# Minibinder mutations against a sigma-54 factor interaction domain-containing protein

The target is a sigma-54 factor interaction domain-containing protein.

Target sequence: MMRQDAEIMGMLASMIAPAVELYLIENVDKVRLENENRRLKSALRRRFKPANIIGNSKPMQEVYTLVGKVAATKATVLILGESGVGKELVANAIHYNSPSAEGPFIKANCAALPESLAESELFGHEKGSFTGALALHKGYFEQADGGTLFLDEVGELSLTMQAKLLRVLQEKKFERVGGARPVQIDVRIIAATNRDLGEMVQAGTFREDLYYRLNVFPLTIPALRDRGSDVITLADHFVTTFSAQNGKSVKRISTPALNMLMSYHWPGNVRELENVMERAVILSDDEVIHAYDLPPSLQTPQETGTALNGPLEGRVRALEYEMIVEALKNTNGNVGEAARDLGVSRRVLGMRMERHGLTYKTFRTARLHSVKQ

Starting binder: QDYLSDEELDEMARLIRERFGDKSPESKRVFKLFKAIYEQGKQNGWTREFLLAVLAYNYELAEERARSR

Predicted structure:
Amino acid sequence: MMRQDAEIMGMLASMIAPAVELYLIENVDKVRLENENRRLKSALRRRFKPANIIGNSKPMQEVYTLVGKVAATKATVLILGESGVGKELVANAIHYNSPSAEGPFIKANCAALPESLAESELFGHEKGSFTGALALHKGYFEQADGGTLFLDEVGELSLTMQAKLLRVLQEKKFERVGGARPVQIDVRIIAATNRDLGEMVQAGTFREDLYYRLNVFPLTIPALRDRGSDVITLADHFVTTFSAQNGKSVKRISTPALNMLMSYHWPGNVRELENVMERAVILSDDEVIHAYDLPPSLQTPQETGTALNGPLEGRVRALEYEMIVEALKNTNGNVGEAARDLGVSRRVLGMRMERHGLTYKTFRTARLHSVKQ
Amino acid sequence: QDYLSDEELDEMARLIRERFGDKSPESKRVFKLFKAIYEQGKQNGWTREFLLAVLAYNYELAEERARSR
């Protein structure tokens, strides 16, 4: 087939850096201009586009740069990352910044389909192909023709379905279930998974040939815990959104609550944060989200490895933390005055501050700003 | 039809073997990946420059993976 695999590989280091760098720079400039034009053309559709919950951290800026480089192409993209990091939003960004932005954008969740339905949903079926096949059904590949197909959770496909997917990617055509007539398509593939497909290949649960076909442009979305202060930016966005949706006047997040959000590891990433903030807004009694409005999992000191505390103890600890931080803010770090305001001795407050990892020095400046911007 | 001359292909192969080890599992994975990229480029009519950009990107990822082991 190929003249020696070694022949393909012979040029990389001696030729690549200057020509490749220039090519990438030129394509980024073109993508920027095309994005401005598409924004003008798409003005009628922007109401239906979730545009803006992506943070500004350095790891996310690297993601945006890669999106800009790949979107203008037809390259297959493999989006990697933990559950809930926003892989679908990155797929949206790739599609809507591509030459196919006005074409179909079909999304398929491979995990939601049993194998018997997956074949019909992906490839369609002819009338009468099985009992209950009452009419022709166009599958996702046919619906996506001229556009983009997003395959979410691609690691969940059976080996049989992986073989069929590979053939479609190679041949640009397929047959409907029960049909013999090939259906020709031209579809850009964006795939996503939270699985390590390389390990799955070693385990025999993912086809090696399909893996290499998909792993052409891998793009990794960082976990929320690795995005620095993006958690705050996202939390503020969710507070604004859910306040409007629920008829609430919640305007900010208290400093103690912000500290808890920054300290948590977010195993469910942005999806978990969204759920936490929605609940906090619904439960809020005033214009501020307080530490005690957050669920018990954020109210325990998980970073220390301390023995598990019950939900009551967790909530009591969060309330104590909130009150101490607010008293220190109100007294500009004067522990004696803060202790008097809290109705405890200076010695007791000092010990409780130490338990929470607080120091008066953090509060010696003017009062902290609201996270209003 | 060919993105790379025979001379260019030979040089690329030599560099991959030097960097990742002759006949190593890592070297074999890089060769298979580059073959798949080459075939996708032919199928989609990529320019030579874009093909080289995708190869370079994946080469850098492979180097990063090798250093972290």

All structures and outcomes here are computed predictions, with no experimental check.

## Helices 2 and 3

The first design makes N58Q in binder helix 3. The starting binder has no reliable pose, so N58 has no contacts to read. The modelled interaction gets stronger, and this becomes the parent. Q58 hydrogen-bonds to the backbone of target N215 and V216 and rests against P218. Its extra methylene probably lets the amide reach that backbone.

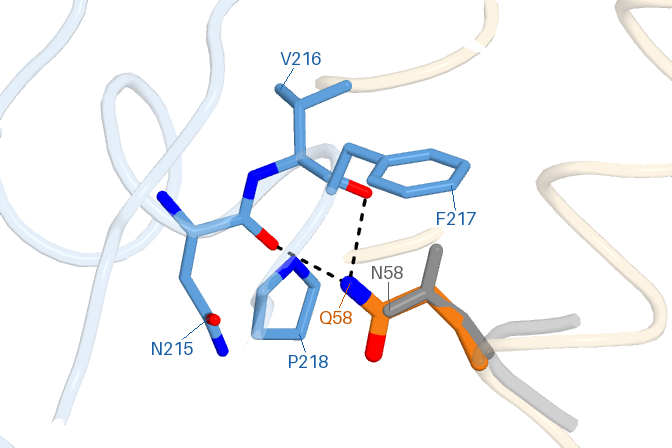
N58Q near target N215, V216, F217 and P218, with the old side chain gray, the new one orange and the target blue. Throughout, dashed lines are the polar contacts of just the one model drawn; the text counts only contacts that most of the models share.

Next comes K32M/E39K/F50Y. In helix 2, K32 forms a salt bridge with target E208 and touches Y212, while E39 grazes target R213. F50, in helix 3, lies against target T73 and A75. The combination is computed to be very unfavorable, leaving no dependable pose. A lysine near R213 could be repelled, but the mutations cannot be judged separately.

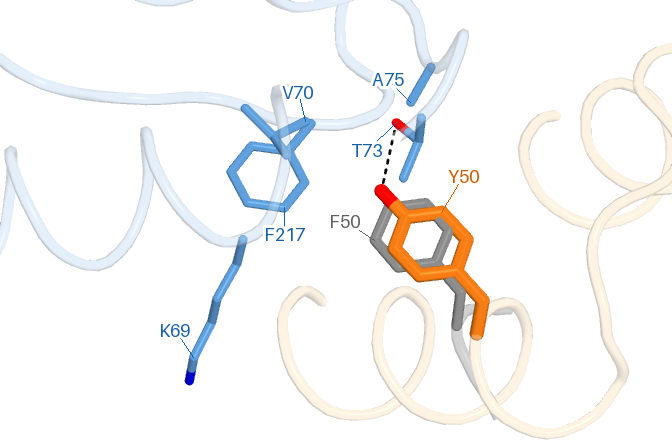
F50Y with target K69, V70, T73, A75 and F217.

R29W replaces a helix 2 arginine that leans on target Y212. The modelled interaction is about the same. The tryptophan touches both Y211 and Y212, but the added aromatic contact brings no evident gain.

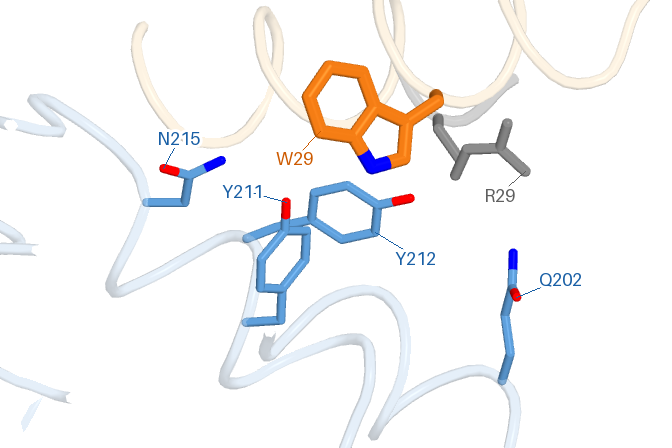
R29W beside target Q202, Y211, Y212 and N215.

Q58F swaps out the glutamine bonded to the backbone of target N215 and V216. Here the modelled interaction gets much weaker, and the pose becomes uncertain. Phenylalanine is bulkier and cannot donate those hydrogen bonds, which likely explains it.

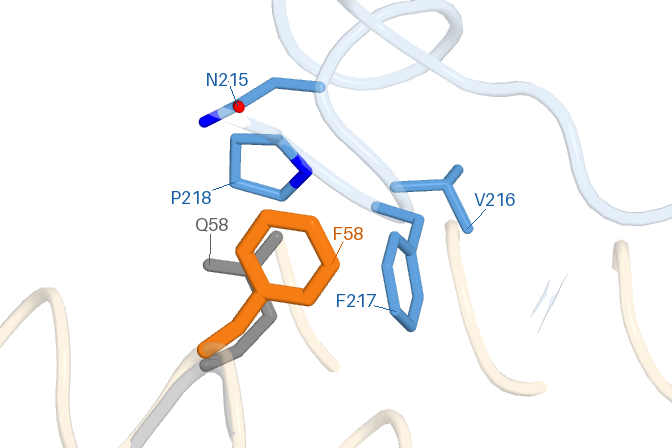
Q58F laid onto the earlier pose, near target N215 to P218.

K32E reverses the charge of the lysine that pairs with target E208 and touches Y212. The computed result hardly moves. E32 keeps the Y212 contact, the pose shifts, and binder Q43 loses touch with target K172. The salt bridge appears dispensable.

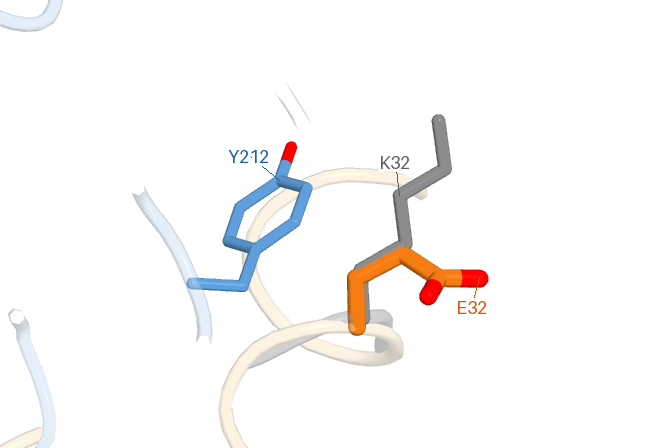
K32E and target Y212, with the old binder laid onto the new pose.

A56N alters a helix 3 residue with no lasting target contact, and leaves the modelled interaction essentially unchanged. N56 finds no partner either, although the pose shifts and binder K32 settles against target E208.

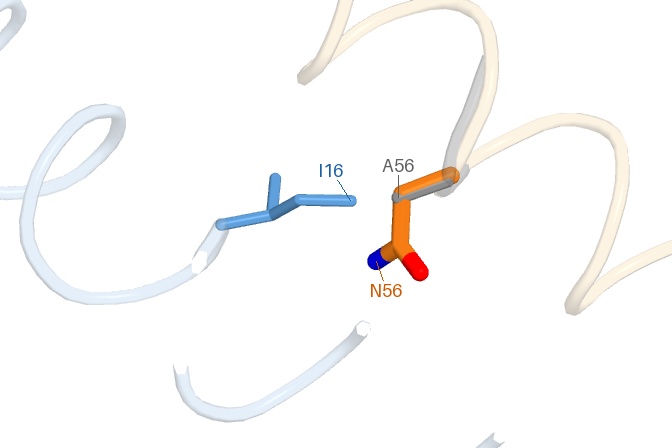
A56N and target I16, with the old binder overlaid on the new pose.

## The later turns of helix 2

Q43E changes a glutamine that hydrogen-bonds to target R213 and the Q170 backbone, and touches K172. It is computed to be roughly neutral. E43 trades those contacts for a salt bridge with R213. As the pose shifts, binder M12, L15 and R19 pick up target M15, M11 and D5, respectively. Gains and losses may simply cancel.

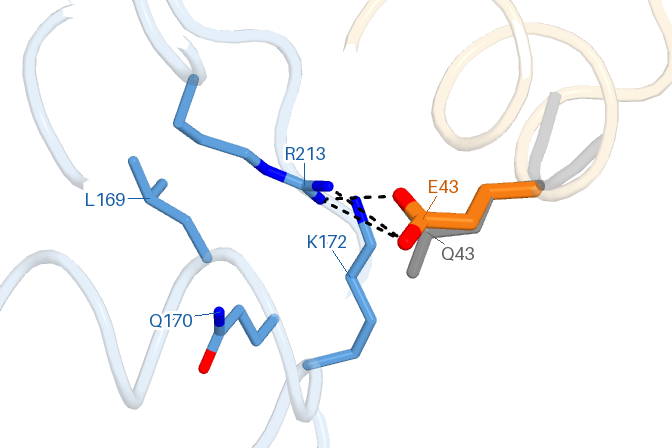
Q43E among target L169, Q170, K172 and R213, with the old binder laid onto the new pose.

One turn earlier, Q40M replaces a glutamine that hydrogen-bonds to both the side chain and backbone of target T76 and lies against V216. The mutation is computed to be strongly unfavorable, and no convincing pose remains. Methionine has similar reach but lacks the amide, suggesting that nonpolar contact alone is insufficient here.

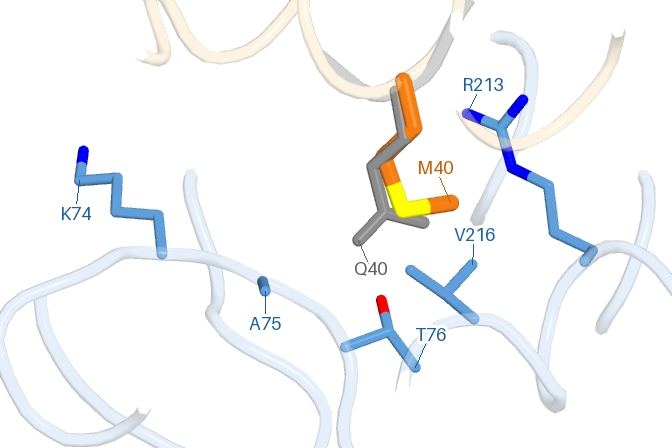
Q40M laid onto the earlier pose, near target K74, A75, T76, R213 and V216.

## Position 29 and helix 3

R29E puts an acid in place of the arginine on target Y212. Little changes in the modelled interaction. The pose shifts, but E29 still touches Y212. With arginine, tryptophan and glutamate faring alike, this position seems permissive.

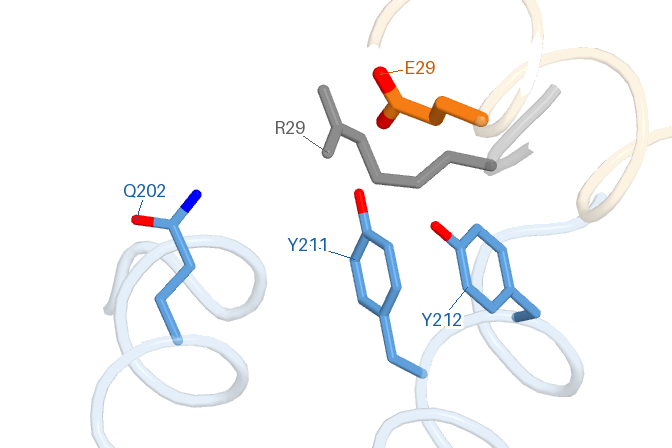
R29E near target Q202, Y211 and Y212.

A56T puts a branched side chain where alanine makes no consistent contact. The computed outcome matches the parent's closely. The pose moves, yet T56, like N56, gains no steady hold on the target. The parent still carries only N58Q.

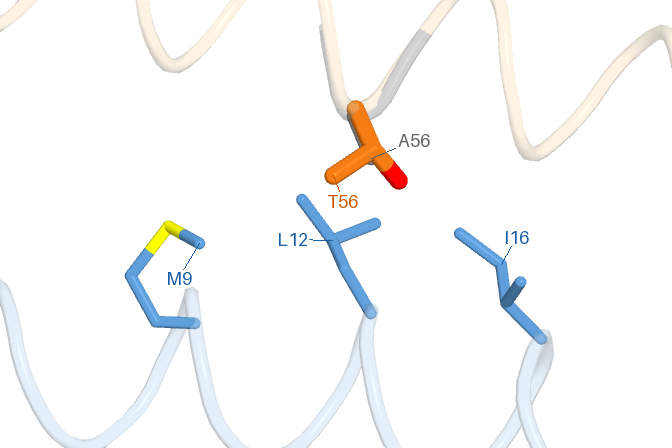
A56T near target M9, L12 and I16, with the old binder laid onto the new pose.

F50V shrinks the residue lying against target T73 and A75. The mutation is computed to be favorable and joins N58Q in the parent. V50 keeps only the T73 contact, while binder R29 gains a hydrogen bond to target Y211. A smaller side chain may let the binder seat better, though the contacts do not establish that.

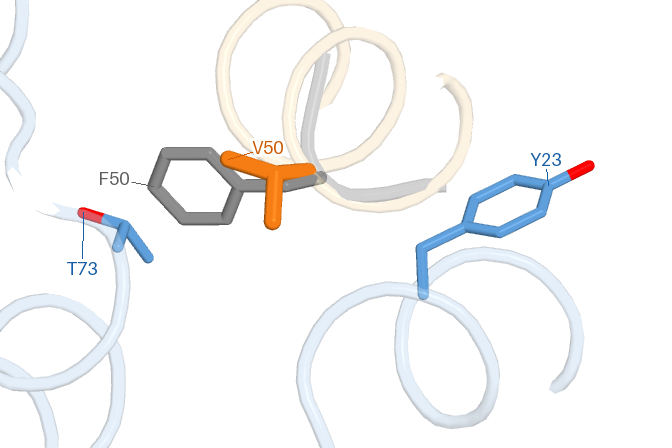
F50V beside target Y23 and T73, with the old binder overlaid on the new pose.

V50Q/V54I/Q58R changes helix 3, where V50 touches target T73, V54 brushes A75 and V216, and Q58 bonds to the N215 and V216 backbone. The modelled interaction gets far weaker. Q50 still meets T73 and I54 reaches F217, while R58 touches V216 and P218 but bonds only to N215. The pose shifts, separating binder R29 from target Y211 and binder L33 from target N215. Losing the V216 hydrogen bond is a plausible cause, but this design cannot isolate it.

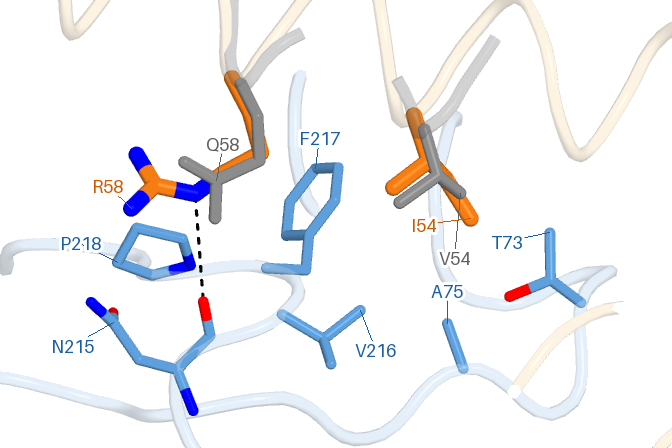
Q58R and V54I with target T73, A75 and N215 to P218.

## Helix 2 and the rest of the binder

Q40D puts a short acid in place of the glutamine bonded to target T76. The modelled interaction weakens sharply, with no trustworthy pose. Aspartate has less reach and, like methionine, cannot donate a hydrogen bond, so both results point to a need for the glutamine amide.

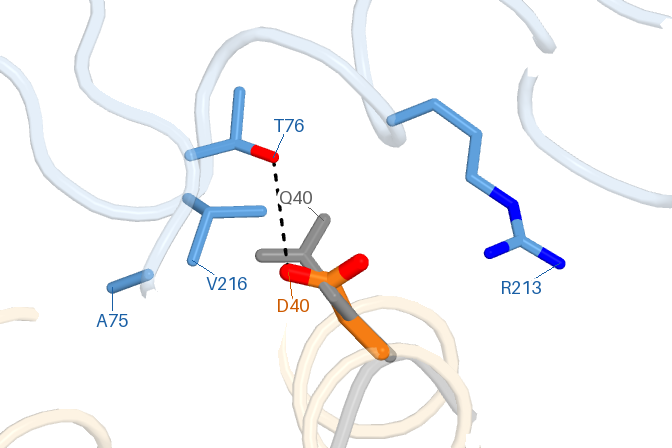
Q40D near target A75, T76, R213 and V216.

L33A/N44E/V54I spans two helices. In helix 2, L33 contacts target Y212 and N215, and N44 hydrogen-bonds to K172; in helix 3, V54 skims target A75 and V216. Together the mutations are computed to be favorable, and all are kept. A33 retains only Y212, I54 adds a light touch on F217, and binder R29 loses its bond to target Y211. E44 forms a salt bridge with target K172, though it also approaches the like-charged D186. The new charge pair may help, but the credit belongs to the set.

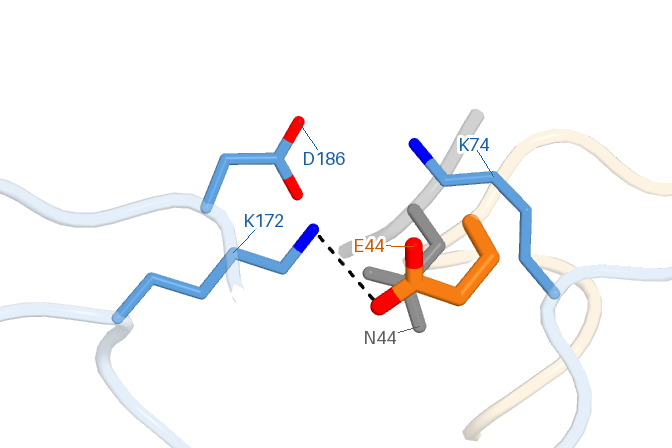
N44E with target K74, K172 and D186.

Y3E changes a loop residue near the binder's N-terminus that has no regular target contact. The modelled interaction holds about level, presumably because E3 makes none either.

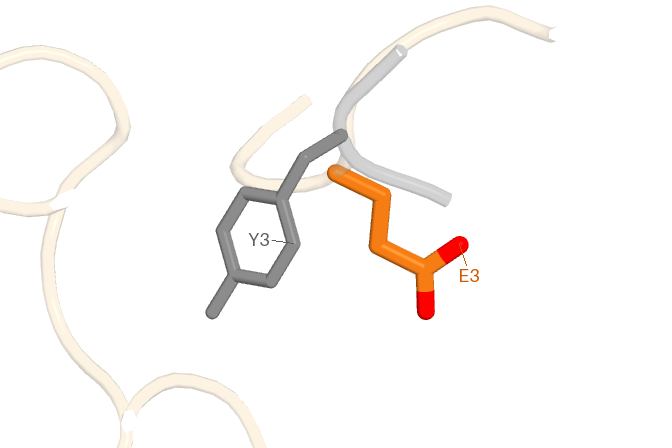
Y3E, with no target residue close enough to draw.

## The whole interface

The best design carries L33A/N44E/F50V/V54I/N58Q. Its modelled interaction is far stronger than the starting binder's, and its interface is predicted with confidence.

Final binder: QDYLSDEELDEMARLIRERFGDKSPESKRVFKAFKAIYEQGKQEGWTREVLLAILAYQYELAEERARSR

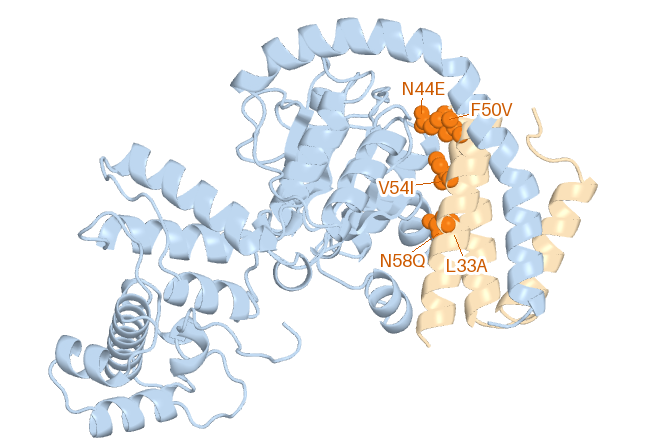
The final complex, with the target pale blue, the binder pale orange and side chains that differ from the start as orange spheres.

The predictions favor glutamine at binder positions 40 and 58, where long, neutral amides reach target T76 and the backbone of N215 and V216. Nearby, they prefer valine to phenylalanine at 50, against target T73. Binder 43 accepts glutamine or glutamate as a partner for target R213. Alanine at 33, glutamate at 44 facing target K172, and isoleucine at 54 are supported only as a group.

Other contacts in the final model were never mutated. Binder Y57 lies against target L66, F217 and P218, Y59 against target M9 and L12, and helix 1 against target D5, I8 and M11.

Binder positions 3, 29, 32 and 56 tolerate the single mutations tried, with no predicted gain. The predictions argue against methionine or aspartate at 40, phenylalanine or the shorter asparagine at 58, and the combinations K32M/E39K/F50Y and V50Q/V54I/Q58R.